The binder covers a patch made mostly of β-strands on a bacterial putative ATP-dependent zinc protease domain-containing protein. The patch offers a tryptophan, several leucines and a proline, together with polar side chains and accessible backbone groups.

Target sequence: MKKQELLVIGWREWLDLPELQIKQMKAKIDTGARSSALHAFHIEQFQDEGKPMISFSVHPYQRDTHHTVIAQAQVLEWRLVRNSGGVAQLRPVIQTRVKLGEKQWPIELTLTNRDVMGFRMLLGREAVRQRFLVDPGHSFVLSHPRA

Starting minibinder, 72 residues: MSKSEEVFRAAEEMARGTDDKETLRTLKQPLDFLLWKVPRLIAEGAPGLAENISAYARTAAVYAEVKRQLAQ

Predicted starting complex, target first:
């Protein structure tokens, strides 16, 4: 058991999605959700060399609709996702690397059509477990704005 | 049960429940993904060969019906 060796993160942090060319995006650390989610739009699946790929757009920064990142990734799977009203939707899932502080690792990321309480991204329990301890009383504990 | 079967069942149910073209458009992409994925599961020797062959045929039928309705 390595709990004493886990770095502490706040209930929200700045992170990068390097393969999507997204840097310093604010994410909520959401231990109540198993999976991570990213708000994306203009989502279009296509095939490239016989592989299902997905193209999508992100506004990575809050209150900024002029900065758009257009990204592509291989589709890992589709999942049935239910919203708070009980309406089911099929949403695409990608695998991509996340960077938080000095740590970088692969996560599964569902592309959603909604912000969640003003966050573009939620980092879910599966991405956090056995990597970090979460301090719900603090923000931006590990992610420093210096570069 | 497999994640692919869950997705197929959801897509089939949604397709049967509506004439709404916007809803039908949301089904093309996941069905297209399944038509790619299931043959690969079969080729990789995934368990449940008979179920996977049946799932492929049913997915293709639903996809064709969705495309037919969208073309109207």
């Amino acid at each position: 058991m390595k709990k004493q060796e886990l770095l502490v993160i706040g209930w929200r942090e700045w992170l990068d999605l390097p393969e999507l060319q997204i840097k310093q995006m604010k994410a909520k650390i959401d231990t109540g959700a198993r999976s991570s989610a990213l708000h994306a739009f203009h989502i279009e699946q296509f095939q490239d060399e016989g592989k299902p790929m997905i193209s999508f757009s992100v506004h990575p920064y809050q209150r900024d609709t002029h900065h758009t990142v257009i990204a592509q990734a291989q589709v890992l799977e589709w999942r049935l996702v239910r919203n708070s009203g009980g309406v089911a939707q099929l949403r695409p899932v990608i695998q991509t690397r996340v960077k938080l502080g000095e740590k970088q690792w692969p996560i599964e990321l569902t592309l959603t059509n909604r912000d969640v309480m003003g966050f573009r991204m939620l980092l879910g329990r599966e991405a956090v477990r056995q990597r970090f301890l979460v301090d719900p009383g603090h923000s931006f504990v590990l992610s420093h704005p210096r570069a | 049960m497999s994640k692919s079967e869950e997705v197929f069942r959801a897509a089939e149910e949604m397709a049967r429940g509506t004439d709404d073209k916007e809803t039908l458009r949301t089904l093309k992409q996941p069905l297209d993904f399944l038509l790619w994925k299931v043959p690969r599961l079969i080729a990789e020797g995934a368990p449940g060969l008979a179920e996977n062959i049946s799932a492929y045929a049913r997915t293709a039928a639903v996809y064709a019906e969705v495309k037919r309705q969208l073309a109207q």

All structures described here are computed, so every effect on binding is a prediction rather than a measurement.

From the binder's first helix, Lys3 forms a salt bridge with target Glu77, while Val7, Ala10 and Met14 lie along target Trp78, Leu80, Ala88 and Leu90. From the second helix, Gln29 hydrogen-bonds to target Gln45, Pro30 and Phe33 meet target Trp78, and Trp36 reaches target Gly50 and Pro52. Each variant carries mutations in the binder and is made from, and compared with, the current lead, which is initially the starting design.

With aspartate in place of Glu6 and arginine in place of Phe33, predicted binding is much weaker. In the lead, Glu6 only grazes target Leu80, whereas Phe33 nestles among target Pro52, Val75, Leu76, Glu77 and Trp78. The variant has no reliable bound structure. Putting a charge into this largely nonpolar site is the likelier cause, although the two mutations are not separated.

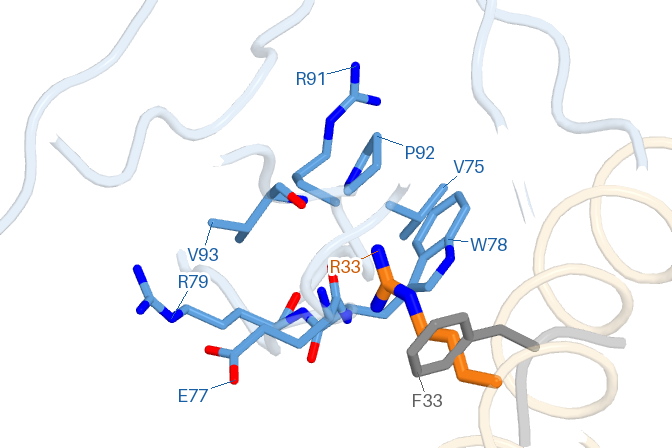
Arginine (orange) in place of Phe33 (gray), with the variant laid onto the earlier design's pose and target residues, including Val75, Glu77 and Trp78, in blue. Throughout, dashed lines are the polar contacts of just the one model drawn; the description keeps to bonds found in a majority of the models.

A variant with methionine in place of Pro30 and tyrosine in place of Phe33 is far less likely to bind, by the model. Pro30 normally rests on target Trp78 and Leu90, so both mutations alter the packing around the same tryptophan. The longer side chain or the added hydroxyl may be hard to accommodate, but the modelled complex is too uncertain to say which.

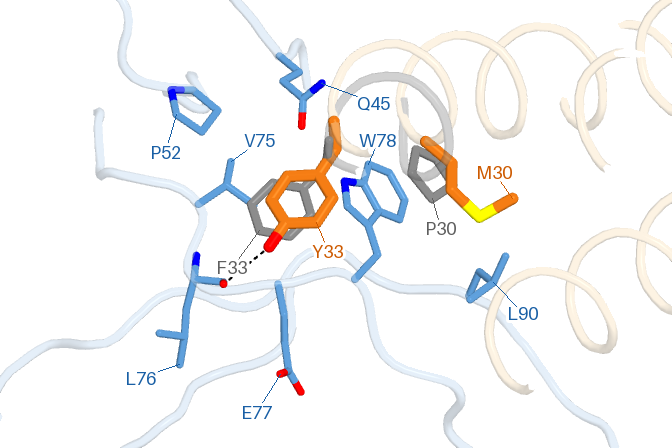
Methionine in place of Pro30 and tyrosine in place of Phe33, shown with target Pro52, Trp78 and Leu90.

Methionine in place of Phe33, on its own, is predicted to be strongly deleterious. The ring's packing against target Pro52 and the stretch from Val75 to Trp78 gives way to no dependable binding mode. Since methionine is also nonpolar, the site appears to need the shape and rigidity of a flat ring as well as hydrophobicity.

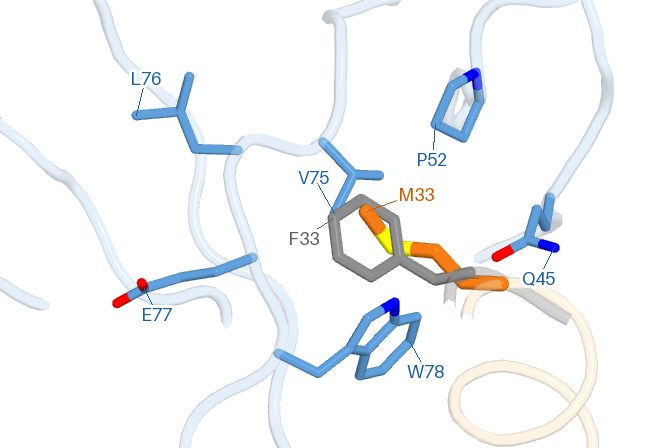
Methionine in place of Phe33, beside target Pro52, Val75 and Trp78.

Tyrosine in place of Ala11, combined with threonine in place of Arg40, gives a much poorer predicted binder. Tyr11 lies against target Leu90, which alanine scarcely reaches, but binder Val7 loses its contacts with target Trp78 and Leu90. Thr40 gives up the arginine's marginal contact with target Gly50. The bulky tyrosine may prop the first helix away from the surface, though either mutation could be responsible.

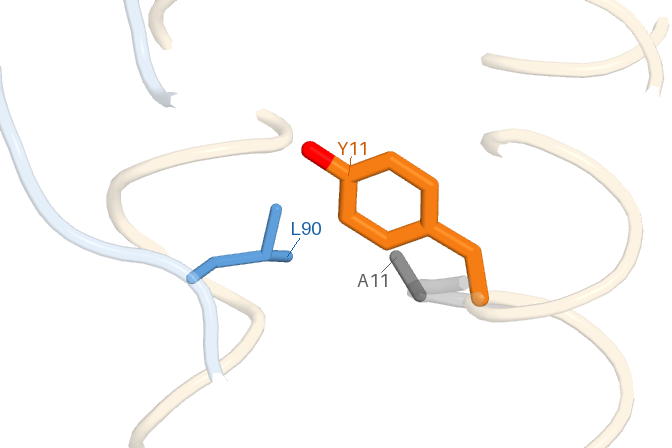
Tyrosine in place of Ala11, next to target Leu90.

The modelled interaction gets much weaker with leucine in place of Asp32. This second-helix aspartate only brushes target Gln45, yet the variant cannot be placed on the target with confidence. The contacts do not explain so large an effect.

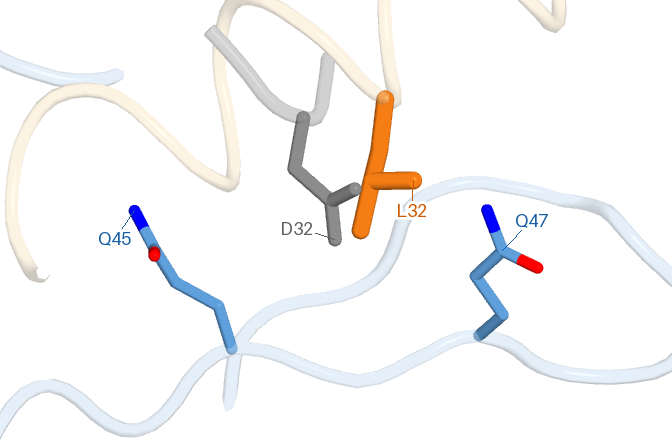
Leucine in place of Asp32, near target Gln45 and Gln47.

With arginine in place of Lys3 and histidine in place of Phe33, predicted binding is weaker. Arg3 keeps the salt bridge to target Glu77 and packs against it, but sits near the like charges of target Arg34 and Arg79. His33 retains target Pro52, Val75 and Trp78 while losing Leu76 and Glu77. Binder Asp32 gains a hydrogen bond to target Gln45, and binder Gln29 loses one. The smaller, more polar ring plausibly fills the phenylalanine site only in part.

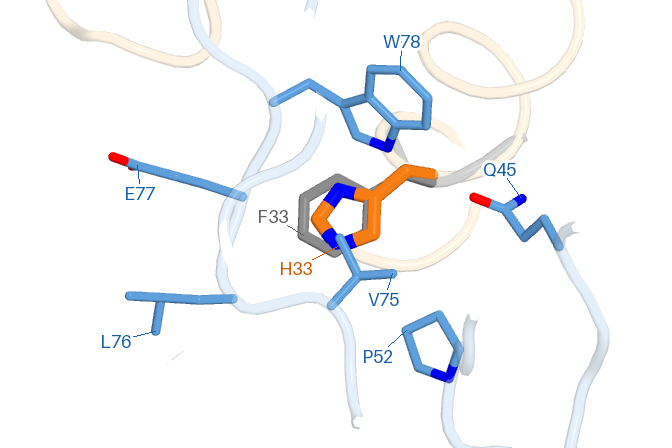
Histidine in place of Phe33, among target Pro52, Val75, Leu76, Glu77 and Trp78.

Methionine in place of Gln29 is predicted to be deleterious. Glutamine engages target Gln45 through its own backbone and through a side-chain hydrogen bond to the target's backbone. Methionine keeps the former and adds packing with target Glu44, but cannot supply the latter. Binder Val7 and Ala10 also come away from target Trp78 and Leu80, respectively, so the cost may be spread over both helices.

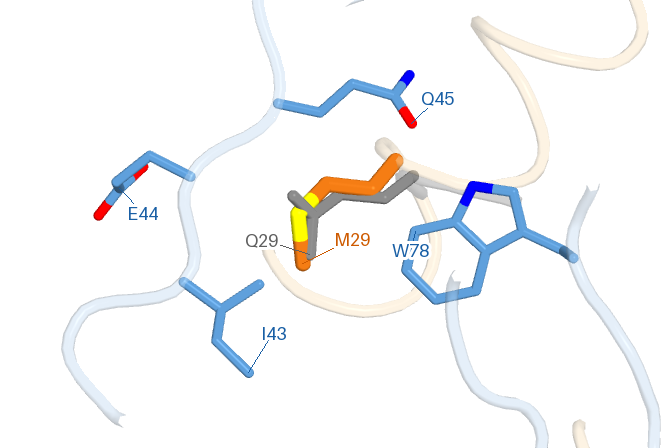
Methionine in place of Gln29, with target Glu44, Gln45 and Trp78.

Phenylalanine in place of Pro30 leaves predicted binding about the same and is not kept. Like proline, it touches target Trp78 and Leu90. Binder Val7 loses both of these partners, while binder Met14 gains Leu90, Thr26 gains Trp78, and Glu22 hydrogen-bonds to target Asn113. The gains and losses seem to cancel.

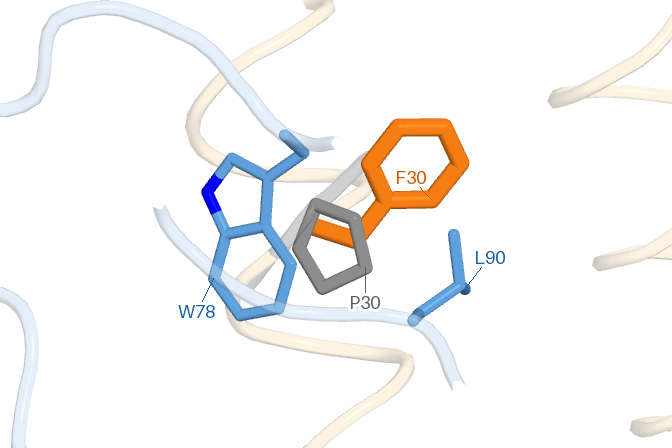
Phenylalanine in place of Pro30, beside target Trp78 and Leu90.

Valine in place of Met14 together with isoleucine in place of Phe33 makes the design much less likely to bind, by the model. No trustworthy complex emerges to show what becomes of the Met14 contact with target Ala88 or the packing around Phe33. Branched isoleucine is probably a poor substitute for a flat ring, and shortening Met14 may add to the loss.

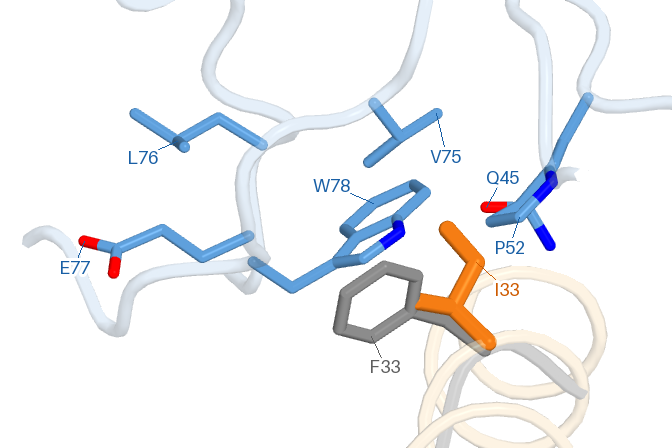
Isoleucine in place of Phe33, with the variant laid onto the earlier design's pose near target Pro52, Val75 and Trp78.

Methionine in place of both Ala10 and Phe33 yields a far poorer predicted binder. Ala10 sits against target Leu80 in the lead, and the variant's position on the target is uncertain. Methionine at position 33 already has a large effect alone, so little can be learned here about position 10.

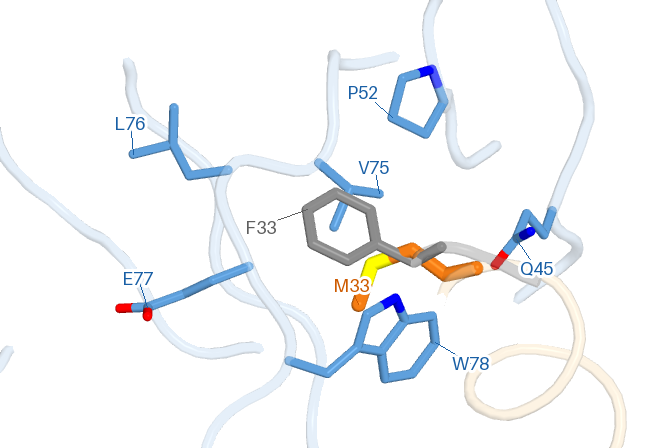
Methionine in place of Phe33, shown with target Gln45, Pro52 and Trp78.

Predicted binding is much weaker with arginine in place of Gln29. The glutamine fits against target Gln45 and Trp78, whereas the arginine variant finds no convincing bound arrangement. Methionine also lacks the side-chain amide and costs less, which suggests that arginine's length or charge is an additional burden.

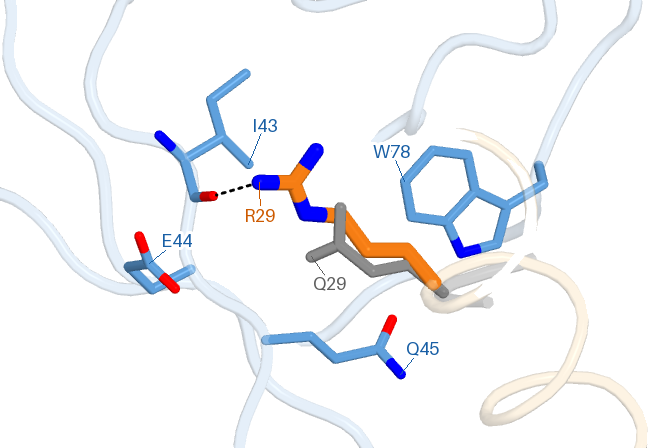
Arginine in place of Gln29, near target Ile43, Glu44, Gln45 and Trp78.

With serine in place of Gln29 and histidine in place of Phe33, the modelled interaction gets weaker. Ser29 preserves the main-chain hydrogen bond to target Gln45 and the packing with Gln45 and Trp78, but lacks the glutamine's side-chain bond. His33 again misses target Leu76 and Glu77. Both histidine variants retain a defined complex, consistent with a flat ring partly standing in for phenylalanine.

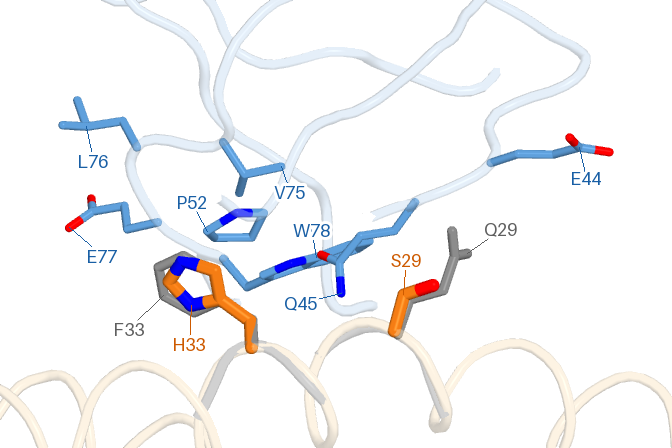
Serine in place of Gln29 and histidine in place of Phe33, with target Gln45, Pro52 and Trp78.

Glutamine in place of Trp36 is predicted to be highly deleterious. The tryptophan covers target Pro52 and hydrogen-bonds to the backbone of target Gly50, in a loop. Glutamine instead touches and bonds to target Gln47, and further hydrogen bonds join binder Gln29 to the target Ile43 backbone and binder Asp32 to target Gln45. These polar contacts apparently cannot replace an indole that provides both a broad nonpolar face and a hydrogen-bond donor.

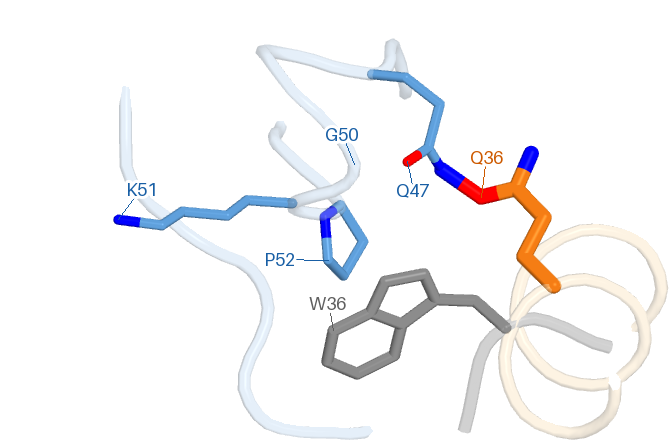
Glutamine in place of Trp36, beside target Gln47, Gly50 and Pro52.

With arginine in place of Lys3 and aspartate in place of Leu41, predicted binding is much stronger. Arg3 retains the salt bridge to target Glu77 and adds packing against Glu77 and Arg79, despite the latter's like charge. Binder Met14 shifts from target Ala88 to Leu90. Position 41, on the second helix, has no persistent contact with the target before or after. The arginine's packing is a plausible contributor, but an indirect effect of Asp41 cannot be excluded. This variant becomes the current lead, and both mutations are carried forward.

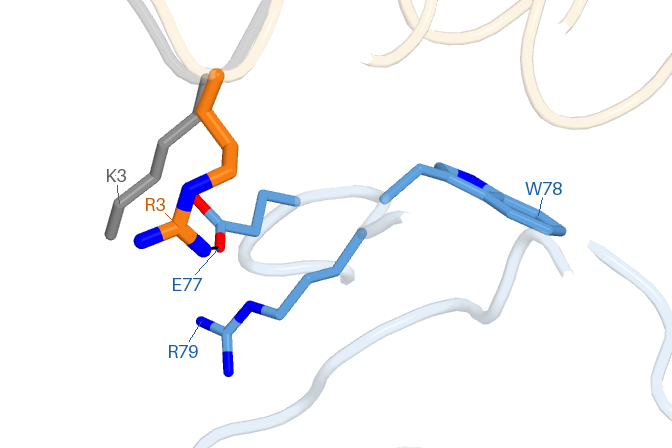
Arginine in place of Lys3, with target Glu77, Trp78 and Arg79.

Alanine in place of Pro30 gives a better predicted binder. Ala30 keeps target Trp78 and gives up Leu90, while binder Glu6 settles against target Leu80 and binder Thr26 against target Trp78. Replacing proline restores a backbone NH and may let the helix seat more comfortably. Phenylalanine, tried in the earlier lead, may have offset that benefit with its bulk. Ala30 joins the current lead.

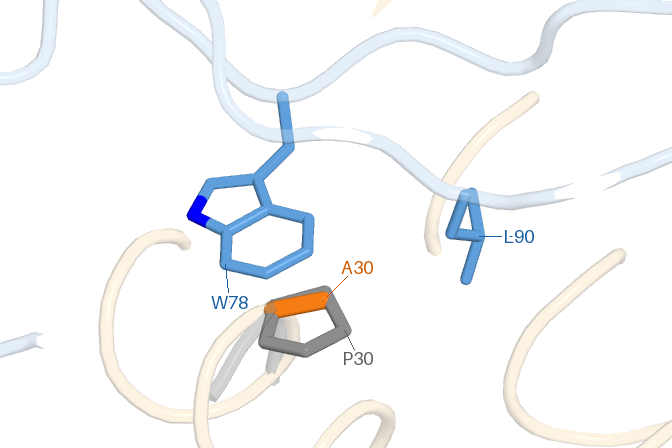
Alanine in place of Pro30, next to target Trp78 and Leu90.

Methionine in place of Gln29, now in the updated lead, is predicted to be about neutral and is not adopted. The side-chain hydrogen bond to target Gln45 is again lost and the main-chain bond kept. This time the methionine reaches target Ile43 as well as Glu44, Gln45 and Trp78, and the first helix loses no contacts, which may explain why the same mutation is better tolerated here.

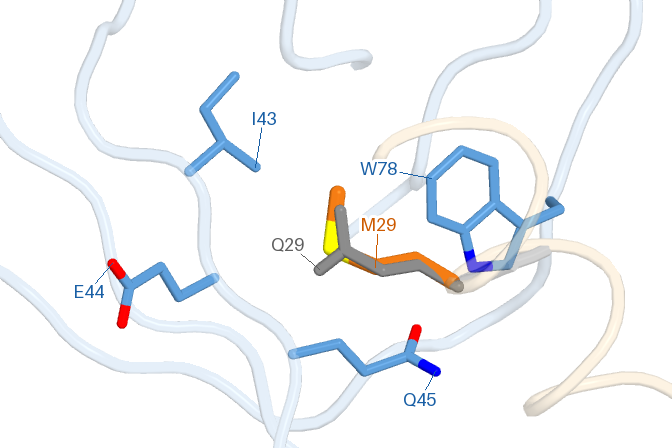
Methionine in place of Gln29, among target Ile43, Glu44, Gln45 and Trp78.

Threonine in place of Trp36 makes the design less likely to bind, by the model, and the lead is unchanged. Thr36 hydrogen-bonds to target Gln47 and binder Met14 regains target Ala88, but the contacts with target Gly50 and Pro52 disappear. As with glutamine, a bond to Gln47 seems a poor exchange for what the indole provides.

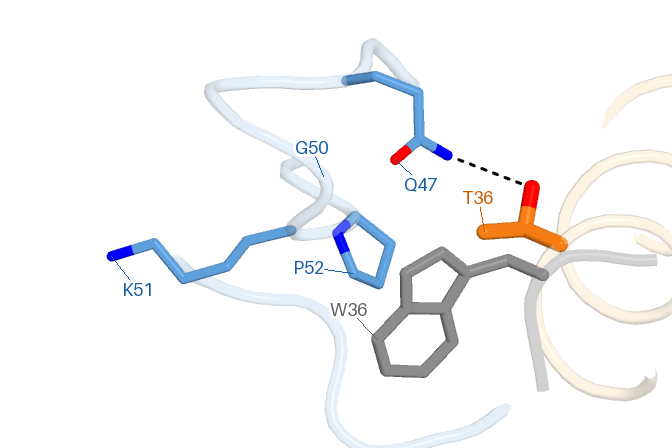
Threonine in place of Trp36, near target Gln47, Gly50 and Pro52.

The best design overall has arginine in place of Lys3, alanine in place of Pro30 and aspartate in place of Leu41. Its predicted binding is much stronger than that of the starting design, and its interface is modelled with confidence.

Final sequence: MSRSEEVFRAAEEMARGTDDKETLRTLKQALDFLLWKVPRDIAEGAPGLAENISAYARTAAVYAEVKRQLAQ

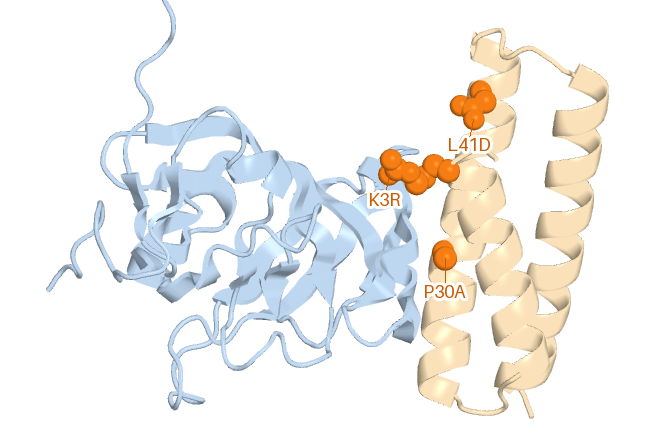
The whole final complex, with the target in pale blue, the binder in pale orange and the side chains that differ from the start as orange spheres.

The predictions favor a binder that gathers around target Trp78 and anchors its second helix with aromatic side chains. Position 33 prefers phenylalanine, set between target Pro52 and the stretch from Val75 to Trp78, and position 36 prefers tryptophan, covering Pro52 and bonding to the Gly50 backbone. Glutamine at position 29 pairs with target Gln45, with methionine comparable only in the improved background, and alanine suits position 30. On the first helix, Val7, Ala10 and Met14 supply nonpolar contacts to target Leu80 and Leu90, while a basic residue at position 3 meets target Glu77. Arginine there is favored together with Asp41, though their separate contributions are unknown. The predictions argue against replacing Phe33, even with another nonpolar residue, and against smaller polar side chains at position 36, arginine at 29, leucine at 32, and the pairing of tyrosine at 11 with threonine at 40.